# A nanobody against a DUF2173 family protein

The target was a DUF2173 family protein from an unclassified Guyparkeria, or possibly one domain of it. The site brought together the two ends of its chain, each contributing a helix and adjoining loop residues.

Target sequence: MSDLKTLSSMPGTVAAFQFDEEGRFEDAVITDDVVIDRDTLDLLGHLCVANMAIGAMQARGWEGMSDVKGFYPVQGFTFVGLDWSAVSRGHQGVVLSNDKADFDAAYKALAG

Starting nanobody sequence: EVQLVESGGGLVQAGGSLRLSCVASGISLKNSGLAWYRQPPGNERDWVATIKDDNTIYADSVKGRFTVSRDNAKNTLYLQMNSLEPEDTATYYCWDNRADIWGQGTLVTVSS

Predicted starting complex, target first:
Amino acid sequence: MSDLKTLSSMPGTVAAFQFDEEGRFEDAVITDDVVIDRDTLDLLGHLCVANMAIGAMQARGWEGMSDVKGFYPVQGFTFVGLDWSAVSRGHQGVVLSNDKADFDAAYKALAG
Amino acid sequence: EVQLVESGGGLVQAGGSLRLSCVASGISLKNSGLAWYRQPPGNERDWVATIKDDNTIYADSVKGRFTVSRDNAKNTLYLQMNSLEPEDTATYYCWDNRADIWGQGTLVTVSS
Repeated sequence: MSDLKTLSSMPGTVAAFQFDEEGRFEDAVITDDVVIDRDTLDLLGHLCVANMAIGAMQARGWEGMSDVKGFYPVQGFTFVGLDWSAVSRGHQGVVLSNDKADFDAAYKALAG
Repeated sequence: EVQLVESGGGLVQAGGSLRLSCVASGISLKNSGLAWYRQPPGNERDWVATIKDDNTIYADSVKGRFTVSRDNAKNTLYLQMNSLEPEDTATYYCWDNRADIWGQGTLVTVSS
């Protein structure tokens, strides 16, 4: 797992957070608490776990339909909102400002 | 005025090593999240590594080969690059999260 303070230093990051296997909040570094708070990060943790389970089913389906390997296993996901986004891998995530974010860098940093 | 100036780039054979420097003026690096990025010829800028409070995160493609460090007394960020591969050929930039500024870049060319 990557250091939360270092994750929060990536471009456009408003929070870096960590959750358990059930999606419960464990820890965070929040750089803009007007945008996001701990209760919202707990919800996001639960959504991250749920989305990974749904993504795994979809990834297997896509491989069957396309005859292309590489969709499964799902490594992570990005949820892109109008102004704010979340990127998650494993048991960590970041919340990003869309106009300042580097999504690819954020995704790669979570694997670290 | 805040400035970042990269240096140390050059031509090197595959398997070789280089150390890049990024000297800051107008801001103390001690309080910043700092990153190295690279832009391969004809491609977009890729994130390489980030350092905050002596904690580091690396892109998977450079882990074990590259090391980020800083010298607060010299206000300088370093990137030690070992076991260089032709795919590491790029212009390397440093970035400071507090000022949201980039250096001008230093070119690294790795020949096969």

Residues are numbered sequentially along each chain, without an antibody numbering scheme. All structures and binding effects described here were computed, and none was measured.

At the start, the binder's CDR2 lay along the target's N-terminal segment, and W95 of CDR3 rested on target P11. In the binder's framework, W47 packed against target M10, A105, K108 and A109, Y37 hydrogen-bonded to target D102, and D46 formed a salt bridge with target K108. Each mutant was made from, and compared with, the best design so far, called the incumbent.

## CDR2 and the N-terminal helix

The first mutant combined N55S and T56G in CDR2. N55 had packed against target D3 and made a backbone hydrogen bond to target T6, which T56 only grazed. With both replacements in place, the binder was predicted to underperform the starting design by a wide margin. No reliable pose emerged. Lost packing or a more flexible, glycine-containing loop could have been responsible.

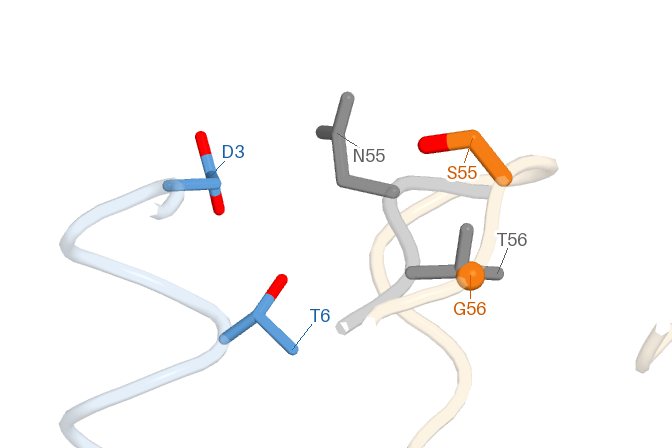
N55S and T56G are overlaid on the earlier pose near target D3 and T6, with old side chains gray, new ones orange and target residues blue. Throughout, dashed lines are the polar contacts of just the one model drawn; the discussion ignores those that don't recur across predictions.

The next paired K52T with Y58F, also in CDR2. K52 had lain against target K5 and T6, while Y58 had no steady contact. Carrying these replacements, the binder formed a far weaker predicted interaction than the incumbent. Its placement was uncertain. Threonine may have been a poor substitute for the long lysine chain, although the lost tyrosine hydroxyl could also have mattered.

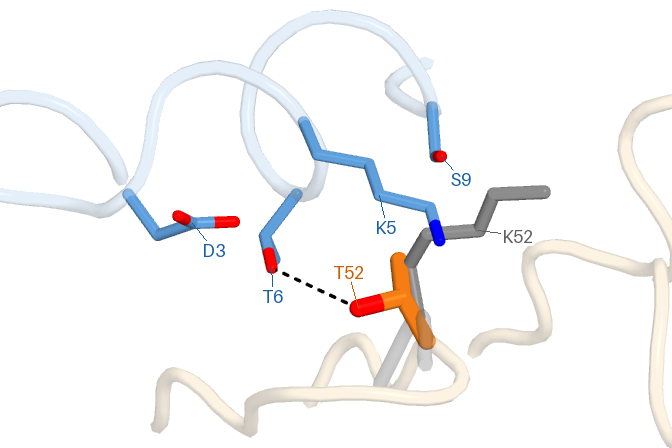
K52T is shown with target D3, K5, T6 and S9.

T50M changed a CDR2 threonine that touched target T6 and M10. Once it was made, the modelled interaction was greatly strengthened, and this mutant became the incumbent. Methionine kept both contacts and added target S9. Its longer, flexible, nonpolar side chain probably filled space that threonine had left open.

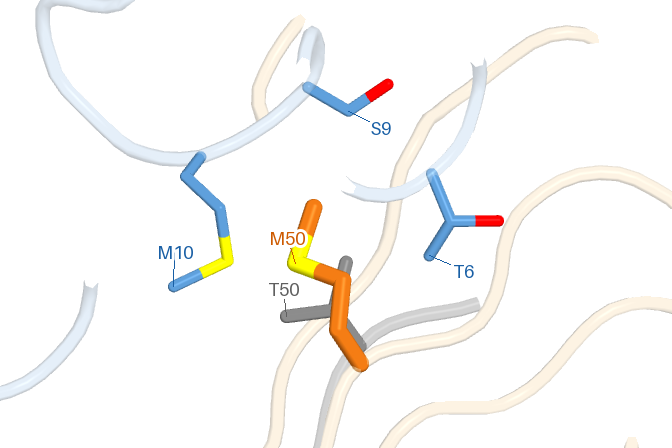
T50M is shown with target T6, S9 and M10.

Y58K in CDR2 was then examined with N97P in CDR3. In the incumbent, Y58 brushed target K108 and N97 brushed target S9. Predicted binding was sharply diminished, and no dependable pose was found. Lysine might have been repelled by target K108, or proline might have distorted CDR3.

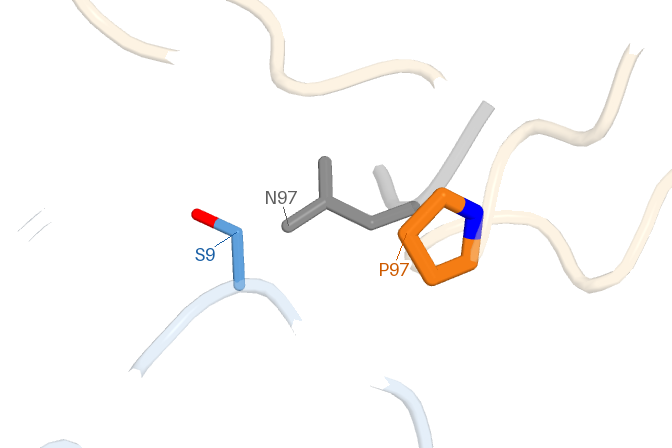
N97P is overlaid on the earlier pose beside target S9.

I57V shortened a CDR2 side chain that packed against target S2, T6, L7 and A109, spanning both ends of the target chain. For this mutant, the computed binding was much worse. Valine retained the other contacts but no longer reached target L7. Removing a single carbon had apparently loosened a close hydrophobic fit.

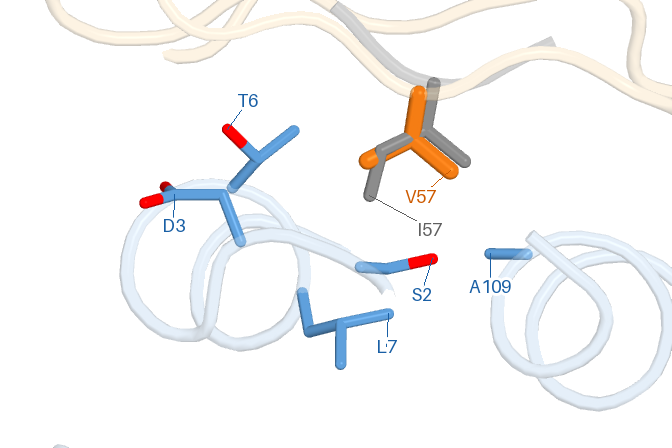
I57V is shown with target S2, D3, T6, L7 and A109.

K52R came together with R98E in CDR3. Binder K52 lay along target K5 and T6, and R98 had no consistent partner. With this pair in place, the binder was predicted to outperform the incumbent, and both replacements were carried forward. Arginine kept the packing and added a hydrogen bond to target S9, though its charge sat near that of target K5. E98 made no steady contact. The new bond was a possible explanation, but this mutant could not separate the two replacements.

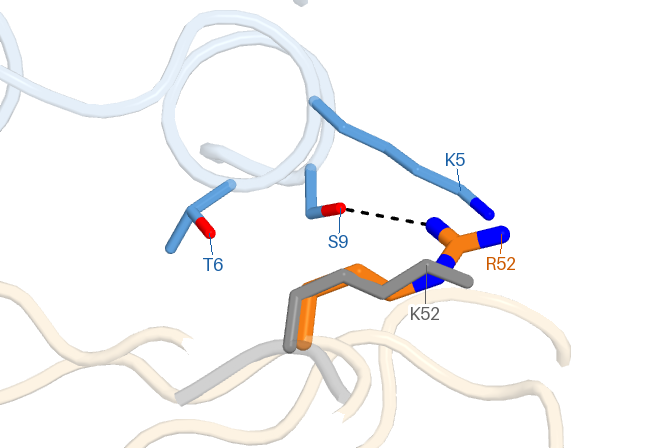
K52R is shown with target K5, T6 and S9.

M50Q and I57Q put amides at two nonpolar CDR2 positions. M50 had covered target T6, S9 and M10, and I57 had met target S2, T6, L7 and A109. Carrying both glutamines, the binder had a far weaker modelled interaction. It lacked a credible pose, perhaps because burying an amide is costly without hydrogen-bonding partners.

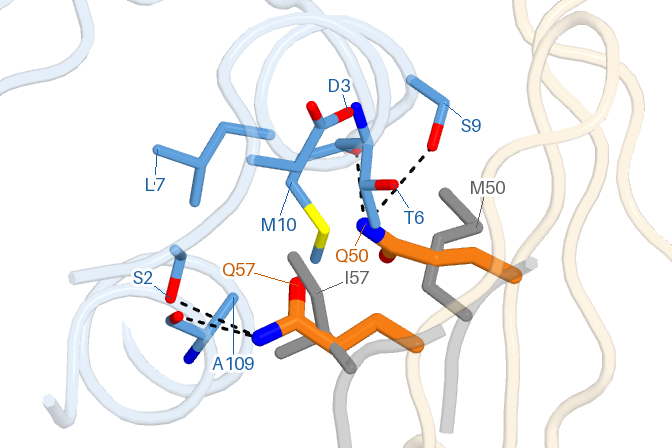
I57Q and M50Q are shown with target S2, D3, T6, L7, S9, M10 and A109.

D53T replaced a CDR2 aspartate that formed a salt bridge with target K5 in the incumbent. Once it was made, the predicted interaction was severely undermined. The binder could not be placed reliably. Neutral threonine could not supply the ion pair, and the aspartate may also have offset the positive charges of binder R52 and target K5.

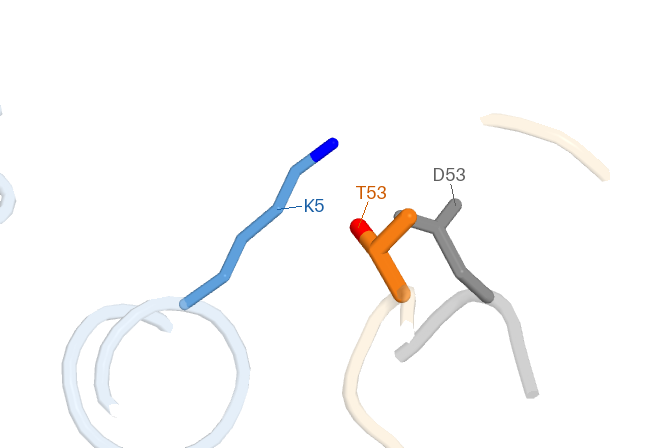
D53T is overlaid on the earlier pose beside target K5.

I57Q was next examined alone, at the isoleucine lying against target S2, T6, L7 and A109. Predicted binding was greatly diminished, with no trustworthy pose. This replacement was therefore enough to account for the earlier double-glutamine result, leaving the effect of M50Q unknown. A polar tip probably suited the target's leucine and alanine poorly.

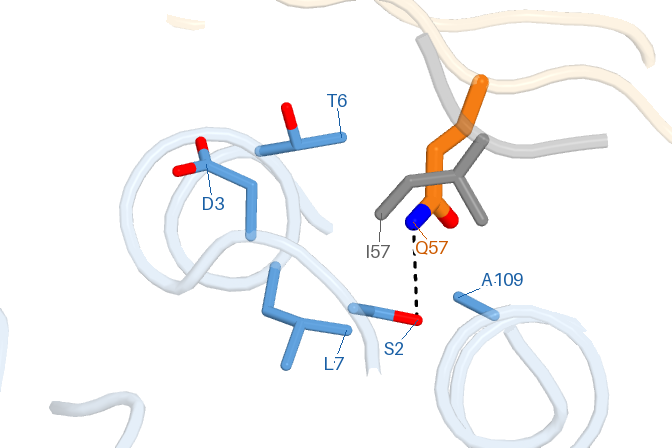
I57Q is shown with target S2, D3, T6, L7 and A109.

## The surface around target S9 and P11

G33E in CDR1 was combined with R52L. G33 had only skimmed target S9, whereas R52 hydrogen-bonded to it and packed on target K5 and T6. This mutant was predicted to bind much worse. Its pose was unresolved. Glutamate may have crowded a place where glycine had no side chain, and leucine lacked arginine's reach and polar tip.

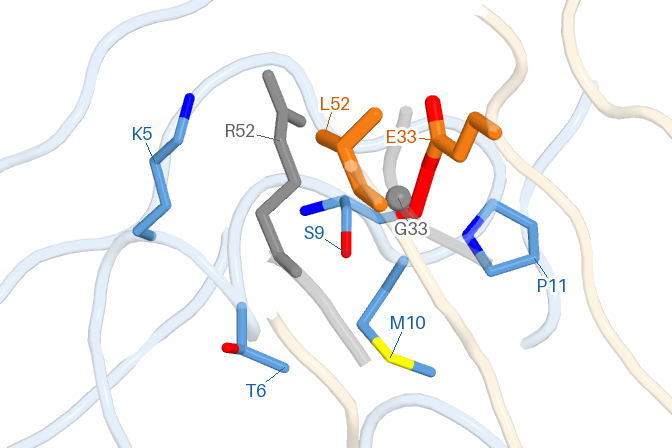
R52L and G33E are shown with target K5, T6, S9, M10 and P11.

W95Y exchanged the aromatic CDR3 residue resting on target P11. With tyrosine in place, the binder fell far below the incumbent in predicted binding. No convincing complex was obtained. Proline packs well against aromatic faces, and the broader tryptophan ring probably provided coverage that tyrosine could not.

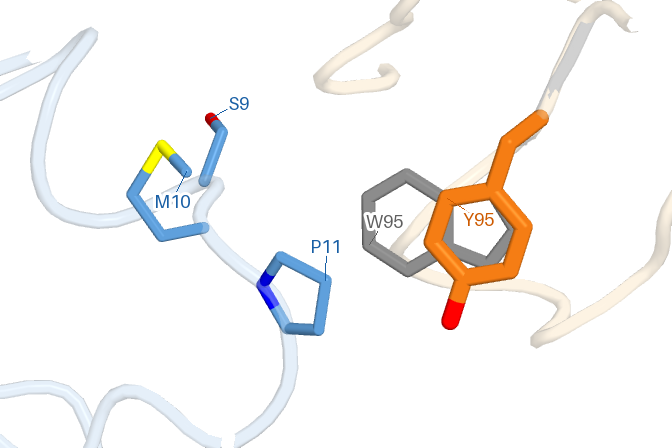
W95Y is shown with target S9, M10 and P11.

D53R and I57H altered both the salt bridge to target K5 and the packing against target S2, T6, L7 and A109. Carrying them, the binder formed a much weaker computed interaction, without a settled pose. Either could have sufficed, since arginine reversed the charge facing target K5 and histidine brought a polar ring to an aliphatic contact.

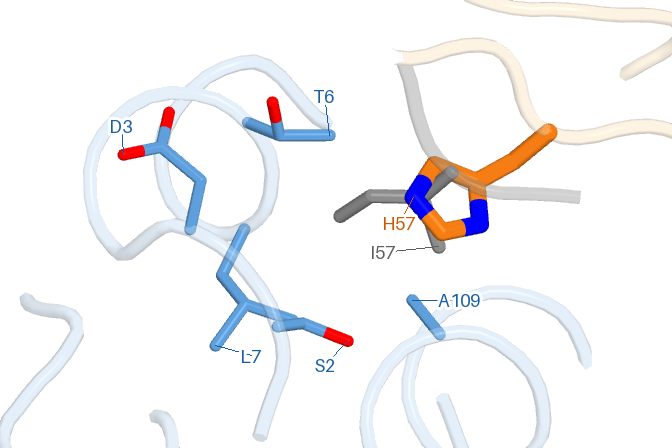
I57H is shown with target S2, D3, T6, L7 and A109.

R52W and W95L changed the arginine beside target K5, T6 and S9 and the tryptophan on target P11. Once both were made, the modelled interaction was heavily undermined. The binder's position was left in doubt. A rigid ring may have fitted poorly at position 52, while leucine removed the aromatic face at position 95.

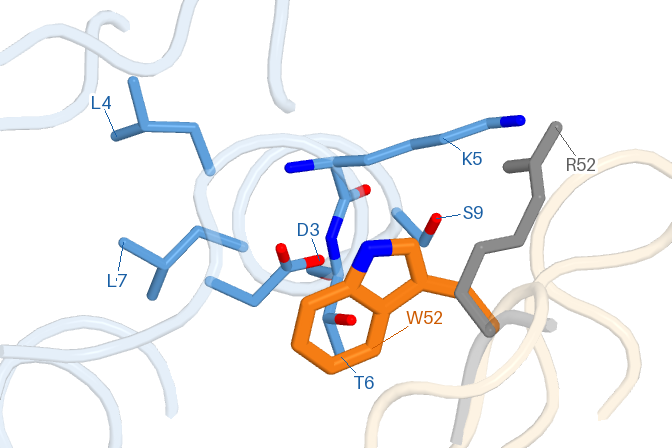
R52W is overlaid on the earlier pose with target D3, L4, K5, T6, L7 and S9.

## CDR2 and its neighbouring loops

R52K restored lysine, with binder E98 retained, where arginine had packed on target K5 and T6 and hydrogen-bonded to target S9. Predicted binding was essentially unaffected, and the incumbent stayed. Lysine kept the packing but lost both the hydrogen bond and the close approach of like charges. That bond thus seemed to offer little net benefit. The earlier gain may have owed more to R98E, although no direct contact explained it.

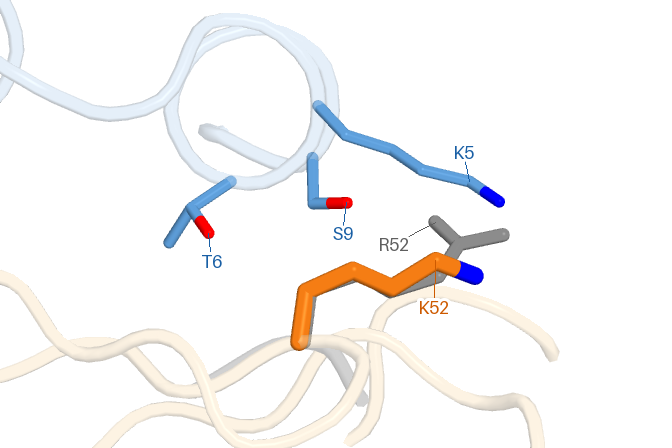
R52K is shown with target K5, T6 and S9.

I57W enlarged the residue touching target S2, T6, L7 and A109. For this mutant, the interface was predicted to bind far worse, and no firm pose was found. Tryptophan was probably too bulky, which suggested that shape mattered here as well as hydrophobicity.

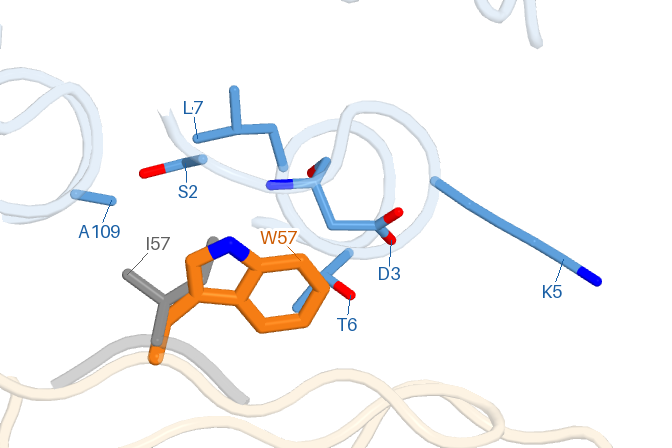
I57W is overlaid on the earlier pose with target S2, D3, K5, T6, L7 and A109.

G33L and N97Y enlarged residues in CDR1 and CDR3 that each lightly touched target S9. With both in place, the binder was predicted to underperform the incumbent badly. It had no well-defined pose. Added bulk at either position might have held the binder away from the serine.

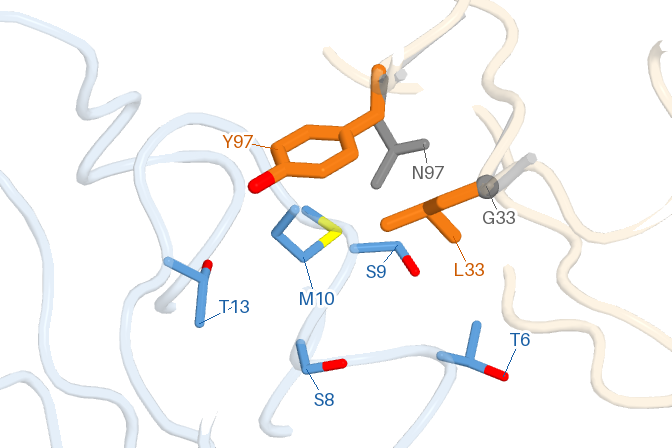
N97Y and G33L are overlaid on the earlier pose with target T6, S8, S9, M10 and T13.

R52V shortened the side chain that ran along target K5 and T6 and reached target S9. Carrying valine, the binder formed a far weaker predicted interaction. It still touched target K5 and T6 but made no hydrogen bond to S9. Lysine had managed without that bond, so the likelier cause was the loss of length or positive charge.

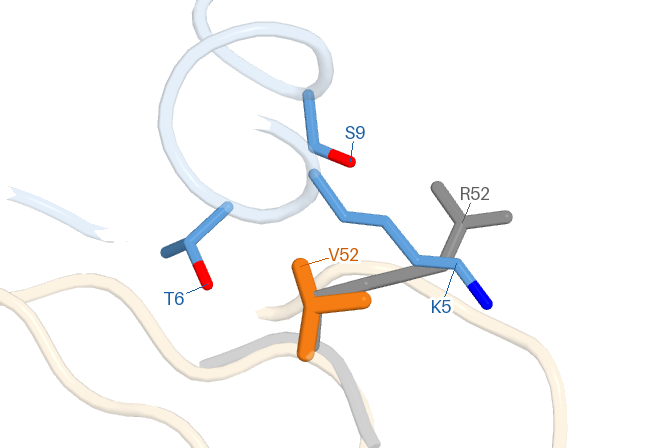
R52V is shown with target K5, T6 and S9.

I51E in CDR2 accompanied A99Y in CDR3. I51 had made only marginal contact with target T6, and A99 had no steady partner. Once these replacements were made, the computed interaction was strengthened, and the mutant became the incumbent. E51 still only grazed target T6, and Y99 found no lasting contact. The contacts did not explain the gain, and neither replacement could be credited alone.

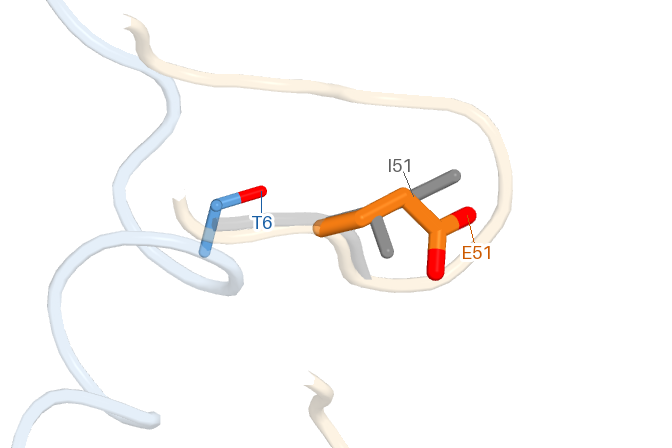
I51E is shown beside target T6.

G33F was examined with I57M. The glycine had sat at the edge of target S9, and the isoleucine against target S2, T6, L7 and A109. Predicted binding was steeply diminished, and the pose was unreliable. Phenylalanine may have clashed, or unbranched methionine may have failed to reproduce the shape of isoleucine.

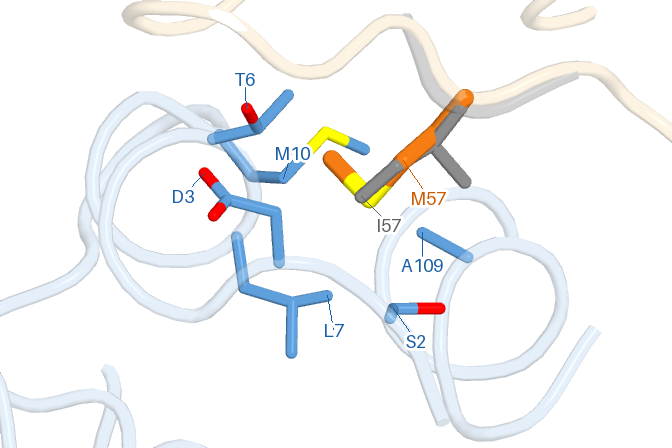
I57M is overlaid on the earlier pose with target S2, D3, T6, L7, M10 and A109.

## The whole interface

The best design carried T50M, I51E, K52R, R98E and A99Y, and was predicted to bind far better than the starting nanobody.

Final sequence: EVQLVESGGGLVQAGGSLRLSCVASGISLKNSGLAWYRQPPGNERDWVAMERDDNTIYADSVKGRFTVSRDNAKNTLYLQMNSLEPEDTATYYCWDNEYDIWGQGTLVTVSS

Its interface was modelled with confidence. It included hydrogen bonds from binder N97 to the backbone of target S9 and from framework K63 to the backbone of target G112.

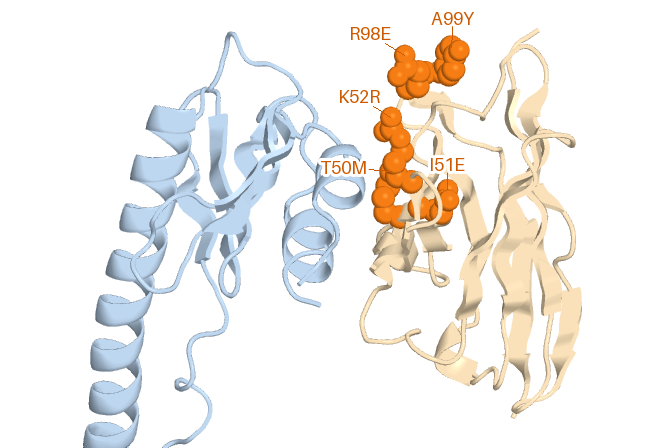
The final complex is shown with the target pale blue, the binder pale orange and side chains that differ from the start as orange spheres.

For this target, the predictions favored close nonpolar packing around the N-terminal helix. At binder position 50, methionine covered target T6, S9 and M10. At position 57, isoleucine fitted against target L7 and A109, and smaller, larger or more polar residues fared worse. The predictions also favored a long basic residue, lysine or arginine, at 52, an acidic residue at 53 to pair with target K5, and tryptophan at 95 over target P11. Framework Y37, D46 and W47 held the C-terminal end of the target but were never varied.

The changes to avoid were a short side chain at binder position 52, loss of the charge at 53, a smaller ring at 95 and any of the tested departures from I57. Keeping binder G33, N55, T56, Y58 and N97 also looked prudent, although these were changed only in combinations and their individual roles remained uncertain.